# Side-chain replacements in a minibinder against a polyketide cyclase family protein

The target was a gammaproteobacterial protein of the polyketide cyclase/dehydrase and lipid transport family. Its site was a largely hydrophobic surface formed by a strand, neighbouring loops and a helical stretch bearing lysines. The 71-residue binder faced it with a four-stranded sheet and a terminal loop.

Target sequence: MEQPDVKVETDISAKPSKVWSIISNFSKWNVWHANSVRVVTSEGLPQKLYTQMAGVSVWFNLRKVKTIDEQYLEWTGSFPFTEVLLNGTRKFTLTEVSENSCKLTQEETFGGLLSFLFKSKLSTKYQIRYQLHNEKIKALAELKI

Starting binder: SKEEAIREAVKRAAKRILDDNDVEAIAVVPYFDPDTGTVYLLILYKVDGEWYLALAVVDKDGKLKLINLED

In silico complex, binder last:
């Protein structure tokens, strides 16, 4: 039984629909995402993620995108030239706990022919980073106007 | 040319890594973007028995940025 390389979970005192509205608003991902990002969509589905790494603009192609409104977002991302060698399948799962509370789970599994060399270091890096994302999403979702 | 741009980018990026590390092994996967003339290099290198992953970006003017993907 295979476990994800990264898994972070956060309890949020807000409706699943409000948390989903934050996650699915791809034009505003830069608000909670650790790096400056710009998500490019086609027909409402994310296709590319542009980001800055050490002052250089790079991008990830996003494939196999799956969504279930208010519940689930998944994709497999990689640099355009390295998909077979190194990629990541990232998942956001919302689990309703009550009418006004939910649990946000982010997972990632690294794949590709070279992933075995870097899983441990990448897992450590993204565990920290995705926990920060969850905390920012929680803060946004729990805001009272 | 594409081949010449790749060769020069590999030389520059490898020199940067080799100058800073006692490298035991290195492998480079290049990609040339014809729209911008930029070369991207996925670099794997081994130091003290440990593999490291980096991305090098070399623009058409030869400016090099080296990014550690594990930090």
């Amino acid at each position: 039984m295979e476990q994800p390389d990264v898994k972070v979970e956060t309890d949020i005192s807000a409706k699943p629909s409000k948390v989903w509205s934050i996650i699915s608003n791809f034009s505003k991902w830069n608000v909670w995402h650790a790096n400056s990002v710009r998500v490019v969509t086609s027909e409402g589905l994310p296709q590319k993620l542009y980001t800055q790494m050490a002052g250089v603009s790079v991008w990830f192609n996003l494939r196999k995108v799956k969504t279930i409104d208010e519940q689930y977002l998944e994709w497999t991302g990689s640099f355009p030239f390295t998909e077979v060698l190194l990629n990541g399948t990232r998942k956001f799962t919302l689990t309703e706990v009550s009418e006004n509370s939910c649990k946000l789970t982010q997972e990632e599994t690294f794949g590709g022919l070279l992933s075995f060399l870097f899983k441990s270091k990448l897992s450590t890096k993204y565990q920290i980073r995705y926990q920060l994302h969850n905390e920012k999403i929680k803060a946004l979702a729990e805001l009272k106007i | 040319s594409k081949e010449e741009a790749i060769r020069e980018a590999v030389k520059r990026a490898a020199k940067r890594i080799l100058d800073d590390n006692d490298v035991e092994a290195i492998a480079v996967v290049p990609y040339f973007d014809p729209d911008t003339g930029t070369v991207y290099l996925l670099i794997l290198y081994k130091v003290d028995g440990e593999w490291y992953l980096a991305l090098a970006v070399v623009d058409k003017d030869g400016k090099l940025k080296l990014i550690n993907l594990e930090d």

All structures and outcomes were computed, and none was measured experimentally. Each candidate carried replacements in the binder and was compared with the parent, the best design up to that point.

## E50D

The predicted effect of E50D on target engagement was negligible. Glu50, in strand 3, had lain against target Lys121 and formed a salt bridge, whereas the shorter aspartate only grazed it. That bridge therefore appeared dispensable here. The parent was retained.

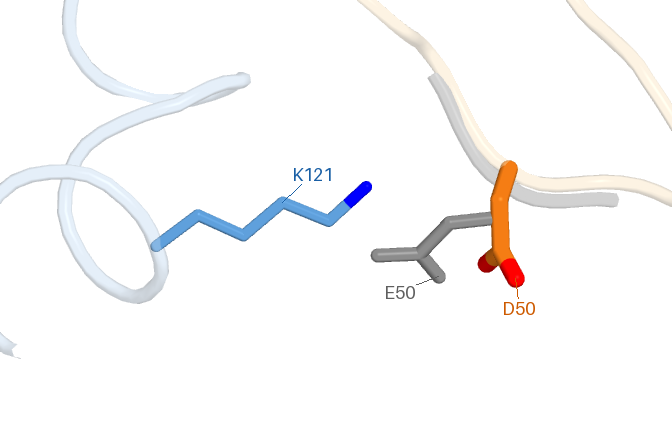
E50D beside target Lys121, with the old side chain gray, the new one orange and target residues blue. The close-ups each come from a single predicted structure, whose polar contacts are dashed; a bond that most other predictions lack is treated as absent in the text.

## L55V/K65E

The modelled grip of the L55V/K65E candidate loosened. Leu55 in strand 3 had contacted target Phe79, and Lys65 in strand 4 target Val56. The candidate could not be placed reliably, so the effects of shortening one side chain and reversing the other's charge remained unresolved. It was discarded.

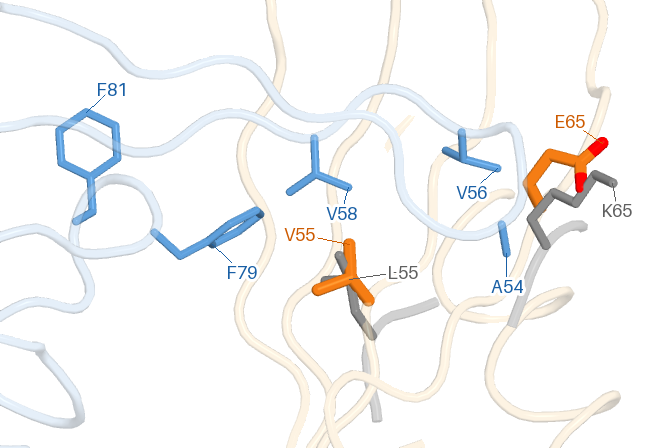
L55V/K65E with target Ala54, Val56, Val58, Phe79 and Phe81.

## E70L

For E70L, the prediction was a gain of affinity. Glu70, in the terminal loop, had contacted target Phe118 and formed a salt bridge with target Lys121. Leucine touched both and also reached target Leu122. Nonpolar burial seemingly outweighed the lost bridge and the weakened ties of binder Glu50 and Trp51 to that lysine. This candidate became the parent.

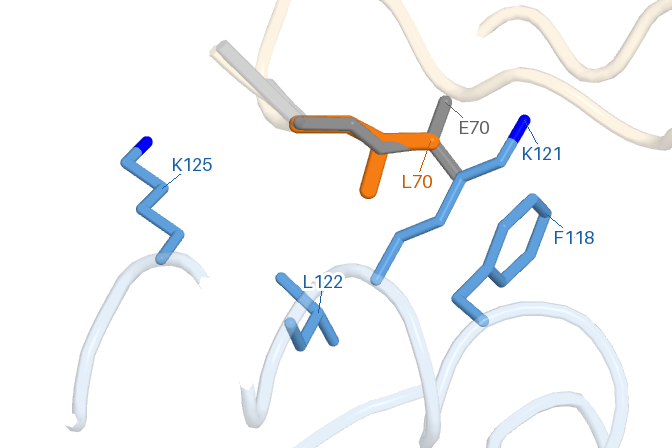
E70L with target Phe118, Lys121, Leu122 and Lys125.

## L41M/L42N/L53T

Applied to the parent, L41M/L42N/L53T strongly disfavored predicted binding. In strand 2, Leu41 had made no steady contact, while Leu42 had met target Phe81 and Thr82. Leu53 in strand 3 had rested against target Phe118. No dependable binding geometry emerged, plausibly because polar side chains suited this hydrophobic surface poorly. The candidate was dropped.

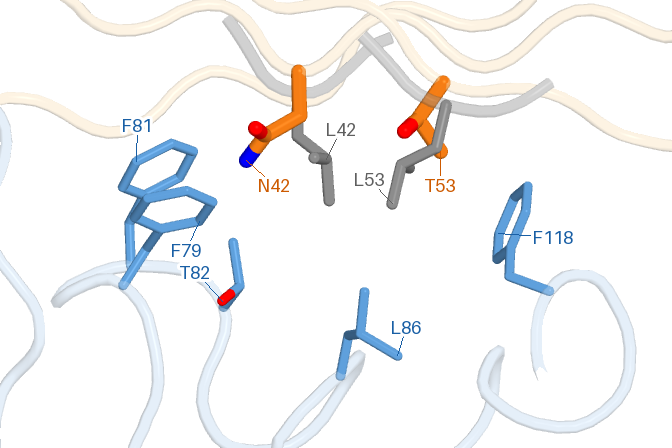
L42N and L53T, overlaid on the parent's pose, with target Phe79, Phe81, Thr82, Leu86 and Phe118.

## R16Q/L42F/Y52K

Computed target engagement improved with R16Q/L42F/Y52K. Phe42 kept the leucine's contacts and added target Phe79, Leu85 and Leu86, suggesting that the ring filled a hydrophobic recess. Helix position 16 made no steady contact before or after. In strand 3, Tyr52 had grazed target Phe118 and Lys121, and Lys52 sat near the latter's like charge. No replacement could be credited alone, and all were carried forward.

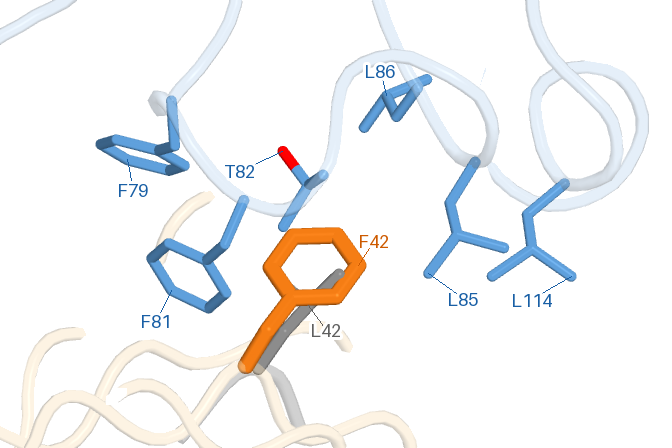
L42F with target Phe79, Phe81, Thr82, Leu85, Leu86 and Leu114.

## Y31F/L44V

The predicted grip of the Y31F/L44V candidate tightened. Tyr31 in strand 1 had contacted only target Phe81, while Phe31 also met target Trp59, Phe79 and Pro80. Removing the hydroxyl may have let the ring settle among these nonpolar residues. In strand 2, Val44 kept target Leu114 and added target Phe118.

Nearby, binder Asp33 gained contact with target Trp59, and binder Tyr40 hydrogen-bonded to the backbone of target Ser57. Binder Tyr40 and Phe42 both left target Phe81. The replacements, whose contributions were not separated, entered the parent together.

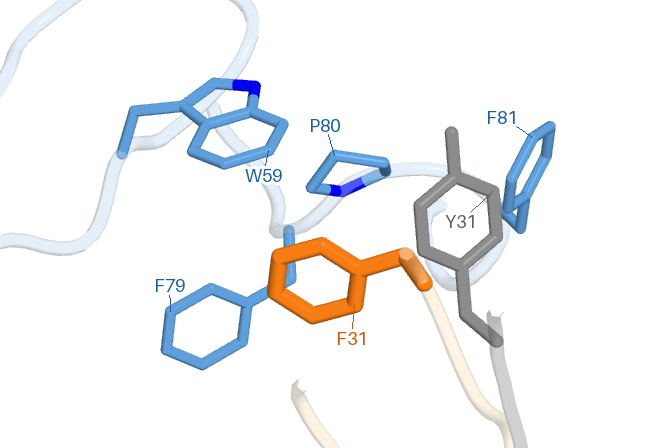
Y31F with target Trp59, Phe79, Pro80 and Phe81.

## V29T/F32Y

V29T/F32Y gave essentially no change in predicted affinity. Val29 in strand 1 had touched target Phe81 and Thr82, and the similarly shaped threonine kept only the latter. Position 32 brushed target Trp59 with either ring, so its new hydroxyl probably mattered little. The parent stood.

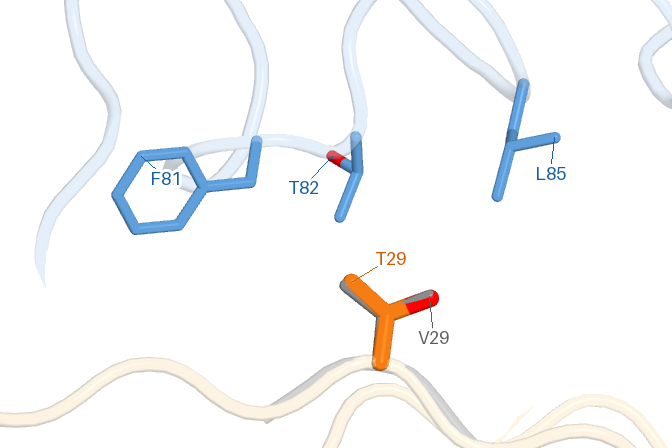
V29T with target Phe81, Thr82 and Leu85.

## V10I/V29T

Applied to the parent, V10I/V29T was about neutral for modelled binding. Helix position 10 had no steady contact in either form, and this time Thr29 preserved the valine's contacts with target Phe81 and Thr82. A small polar group seemed tolerable there, but neither replacement was kept.

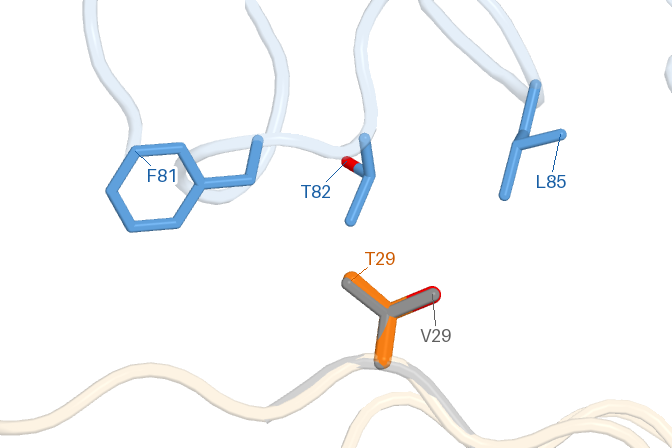
V29T, from the V10I/V29T candidate, with target Phe81, Thr82 and Leu85.

## P30I/F42Y

Predicted target engagement fell sharply with P30I/F42Y. Pro30 in strand 1 had grazed target Phe81, whereas isoleucine made no steady contact. Tyr42 hydrogen-bonded to the backbone of target Pro80 but lost target Leu86, and binder Phe31 lost target Trp59 and Phe79. The hydroxyl may have disturbed the aromatic cluster, or removing proline may have reshaped the strand. The candidate was rejected.

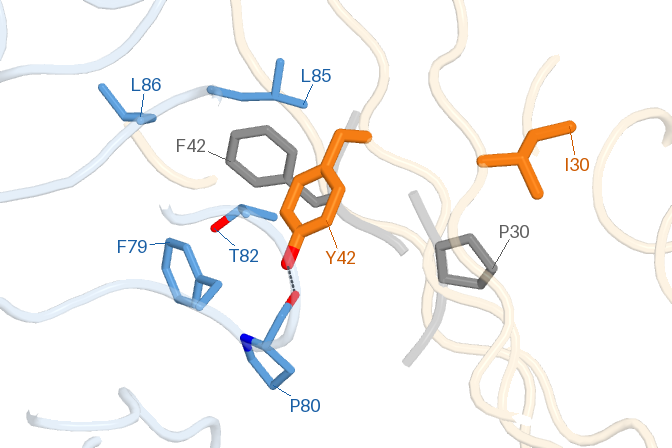
P30I/F42Y with target Phe79, Pro80, Thr82, Leu85 and Leu86.

## K52Q

The computed grip of the K52Q candidate loosened. Lysine and glutamine both made only glancing contact with target Phe118, so the contacts did not explain the decline. Lys52 was retained.

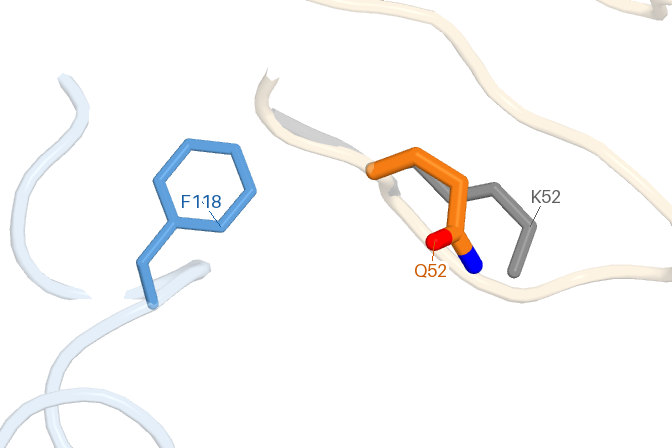
K52Q beside target Phe118.

## D71Q

For D71Q, the prediction was a large loss of affinity. The terminal residue kept its backbone hydrogen bond to target Lys125, leaving the loss unexplained by contacts. Aspartate's negative charge may have complemented the target's lysines at longer range. Asp71 stayed.

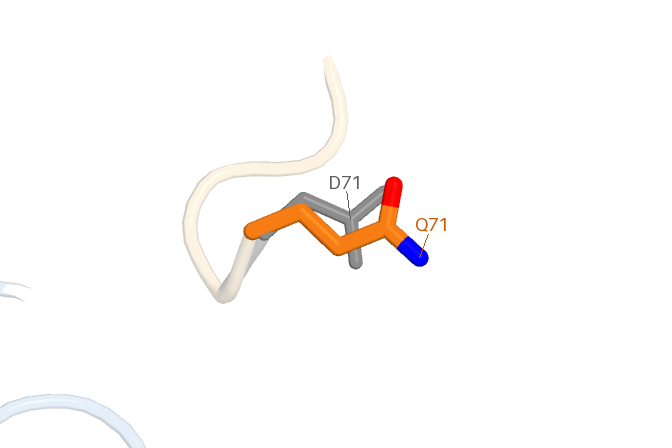
D71Q, with no target residue near enough to be drawn.

## D33M/L55V

Applied to the parent, D33M/L55V strongly disfavored computed binding. Met33 in strand 1 kept target Trp59 and added target Phe81, while the shorter Val55 kept target Phe79 but lost target Val58. Binder Phe31 again lost target Trp59 and Phe79, suggesting that the new contacts came at the expense of better ones. Both candidates containing L55V had fared worse, although neither isolated it. The parent was unchanged.

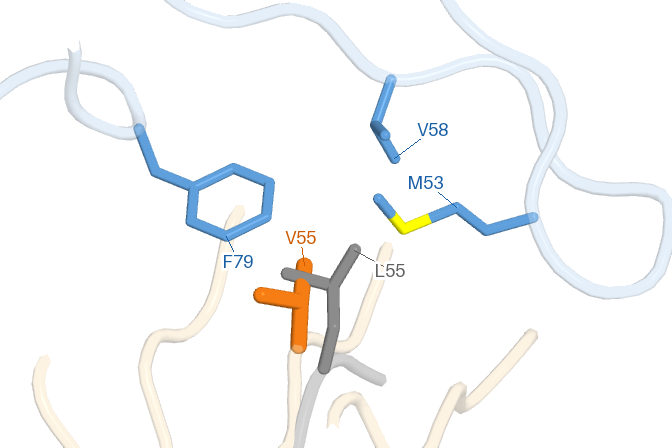
L55V with target Met53, Val58 and Phe79.

## I26M/V29T/D71Q

Modelled target engagement was greatly reduced by I26M/V29T/D71Q. Position 26 in strand 1 made no steady contact either way. Thr29 left target Phe81 and Thr82 and merely brushed target Leu85, while Gln71 kept the backbone bond to target Lys125. Binder Phe31, Tyr40 and Val44 also lost interactions. D71Q, damaging on its own, was the likeliest cause, and the candidate was set aside.

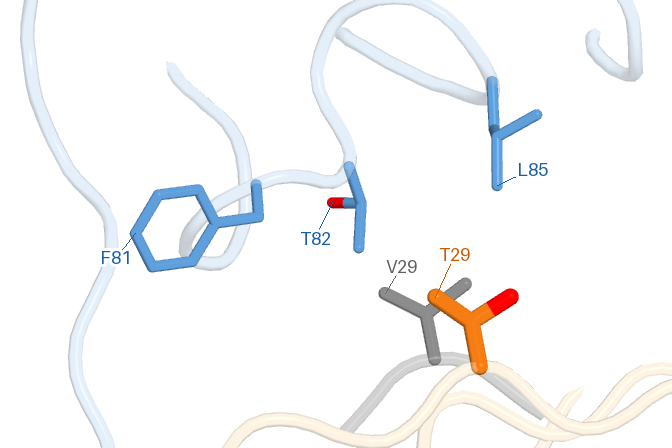
V29T, from the I26M/V29T/D71Q candidate, with target Phe81, Thr82 and Leu85.

## Y40S/K52R

The predicted grip of the Y40S/K52R candidate loosened. Tyr40 in strand 2 had lain against target Val58 and Trp59 and hydrogen-bonded to the backbone of target Ser57. Serine kept none of this, presumably for lack of reach. Arg52, like lysine, only skimmed target Phe118. The lost tyrosine was the more evident explanation, though untested alone. Neither replacement was adopted.

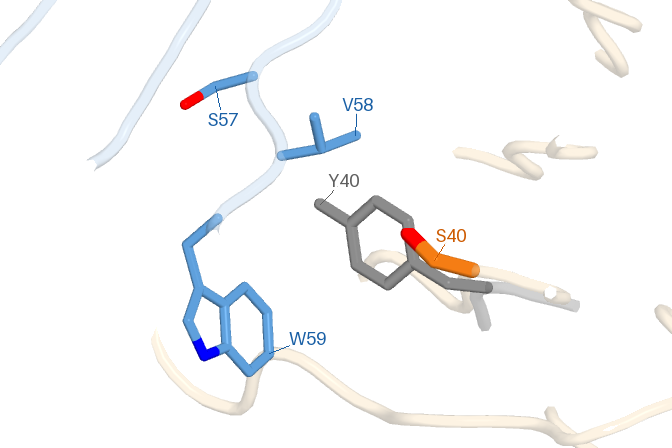
Y40S with target Ser57, Val58 and Trp59.

## L70F

L70F produced a large loss of predicted affinity. Phenylalanine met the same target residues as leucine: Phe118, Lys121 and Leu122. However, binder Asp71 lost its backbone bond to target Lys125, and binder Leu53 lost target Leu86. The bulkier ring may have displaced the terminal loop. Leu70 was kept.

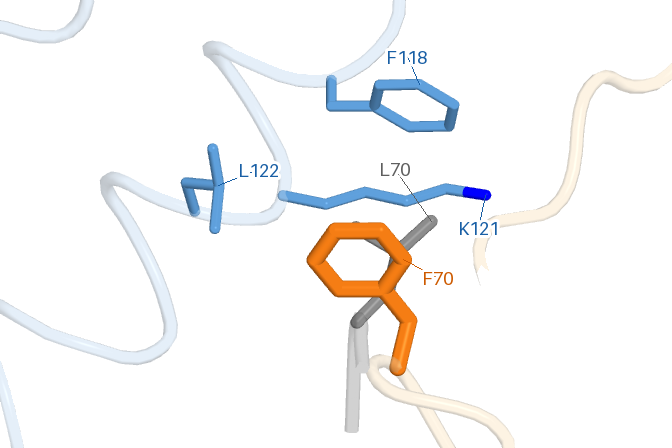
L70F with target Phe118, Lys121 and Leu122.

## E8D/N21Y/V29T

Applied to the parent, E8D/N21Y/V29T disfavored predicted binding. Helix position 8 and loop position 21 had no steady contacts before or after, and Thr29 still met target Phe81 and Thr82. The contacts offered no explanation, and the parent was retained.

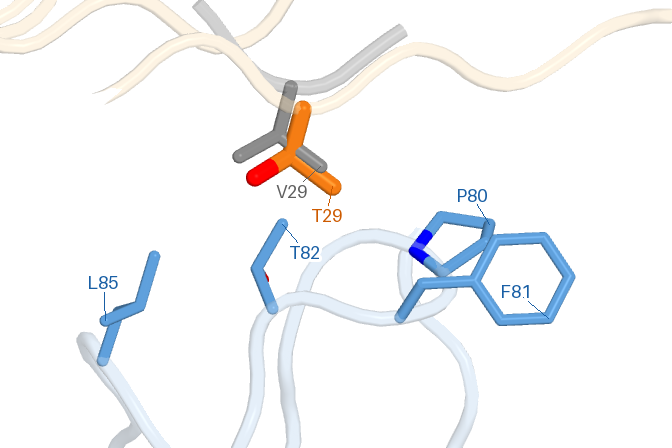
V29T, from the E8D/N21Y/V29T candidate, with target Pro80, Phe81, Thr82 and Leu85.

## Final design and target preferences

The best design carried R16Q/Y31F/L42F/L44V/Y52K/E70L. It was predicted to bind far better than the starting binder, with a confidently modelled interface.

Final binder: SKEEAIREAVKRAAKQILDDNDVEAIAVVPFFDPDTGTVYLFIVYKVDGEWKLALAVVDKDGKLKLINLLD

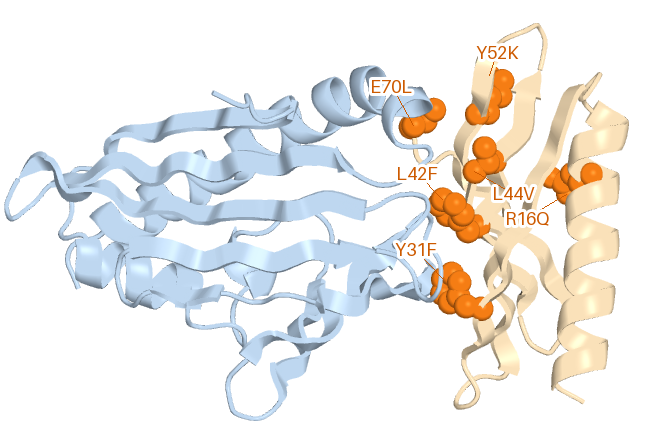
The final complex, with the target pale blue, the binder pale orange and side chains differing from the start as orange spheres.

The predictions favored a closely fitted hydrophobic face. Phenylalanines at binder positions 31 and 42 engaged the loop around target Phe79, and binder Tyr40 supplied both a ring and a hydrogen bond along target Ser57 to Trp59. Binder Val44, Trp51, Leu53 and Leu70 surrounded target Phe118, while binder Leu55 spanned target Val58 and Phe79. Binder Lys65, Ile67 and Leu69 covered the region from target Met53 to Val56.

At the binder's terminus, the predictions favored leucine over glutamate or phenylalanine at position 70, and aspartate over glutamine at 71. Lysine was preferred to glutamine at 52, for unclear reasons, while positions 29 and 50 tolerated conservative changes. Evidence from combined replacements argued against polar groups at binder positions 42 and 53, shorter side chains at 40 and 55, and changes that pulled binder Phe31 away from target Trp59 and Phe79.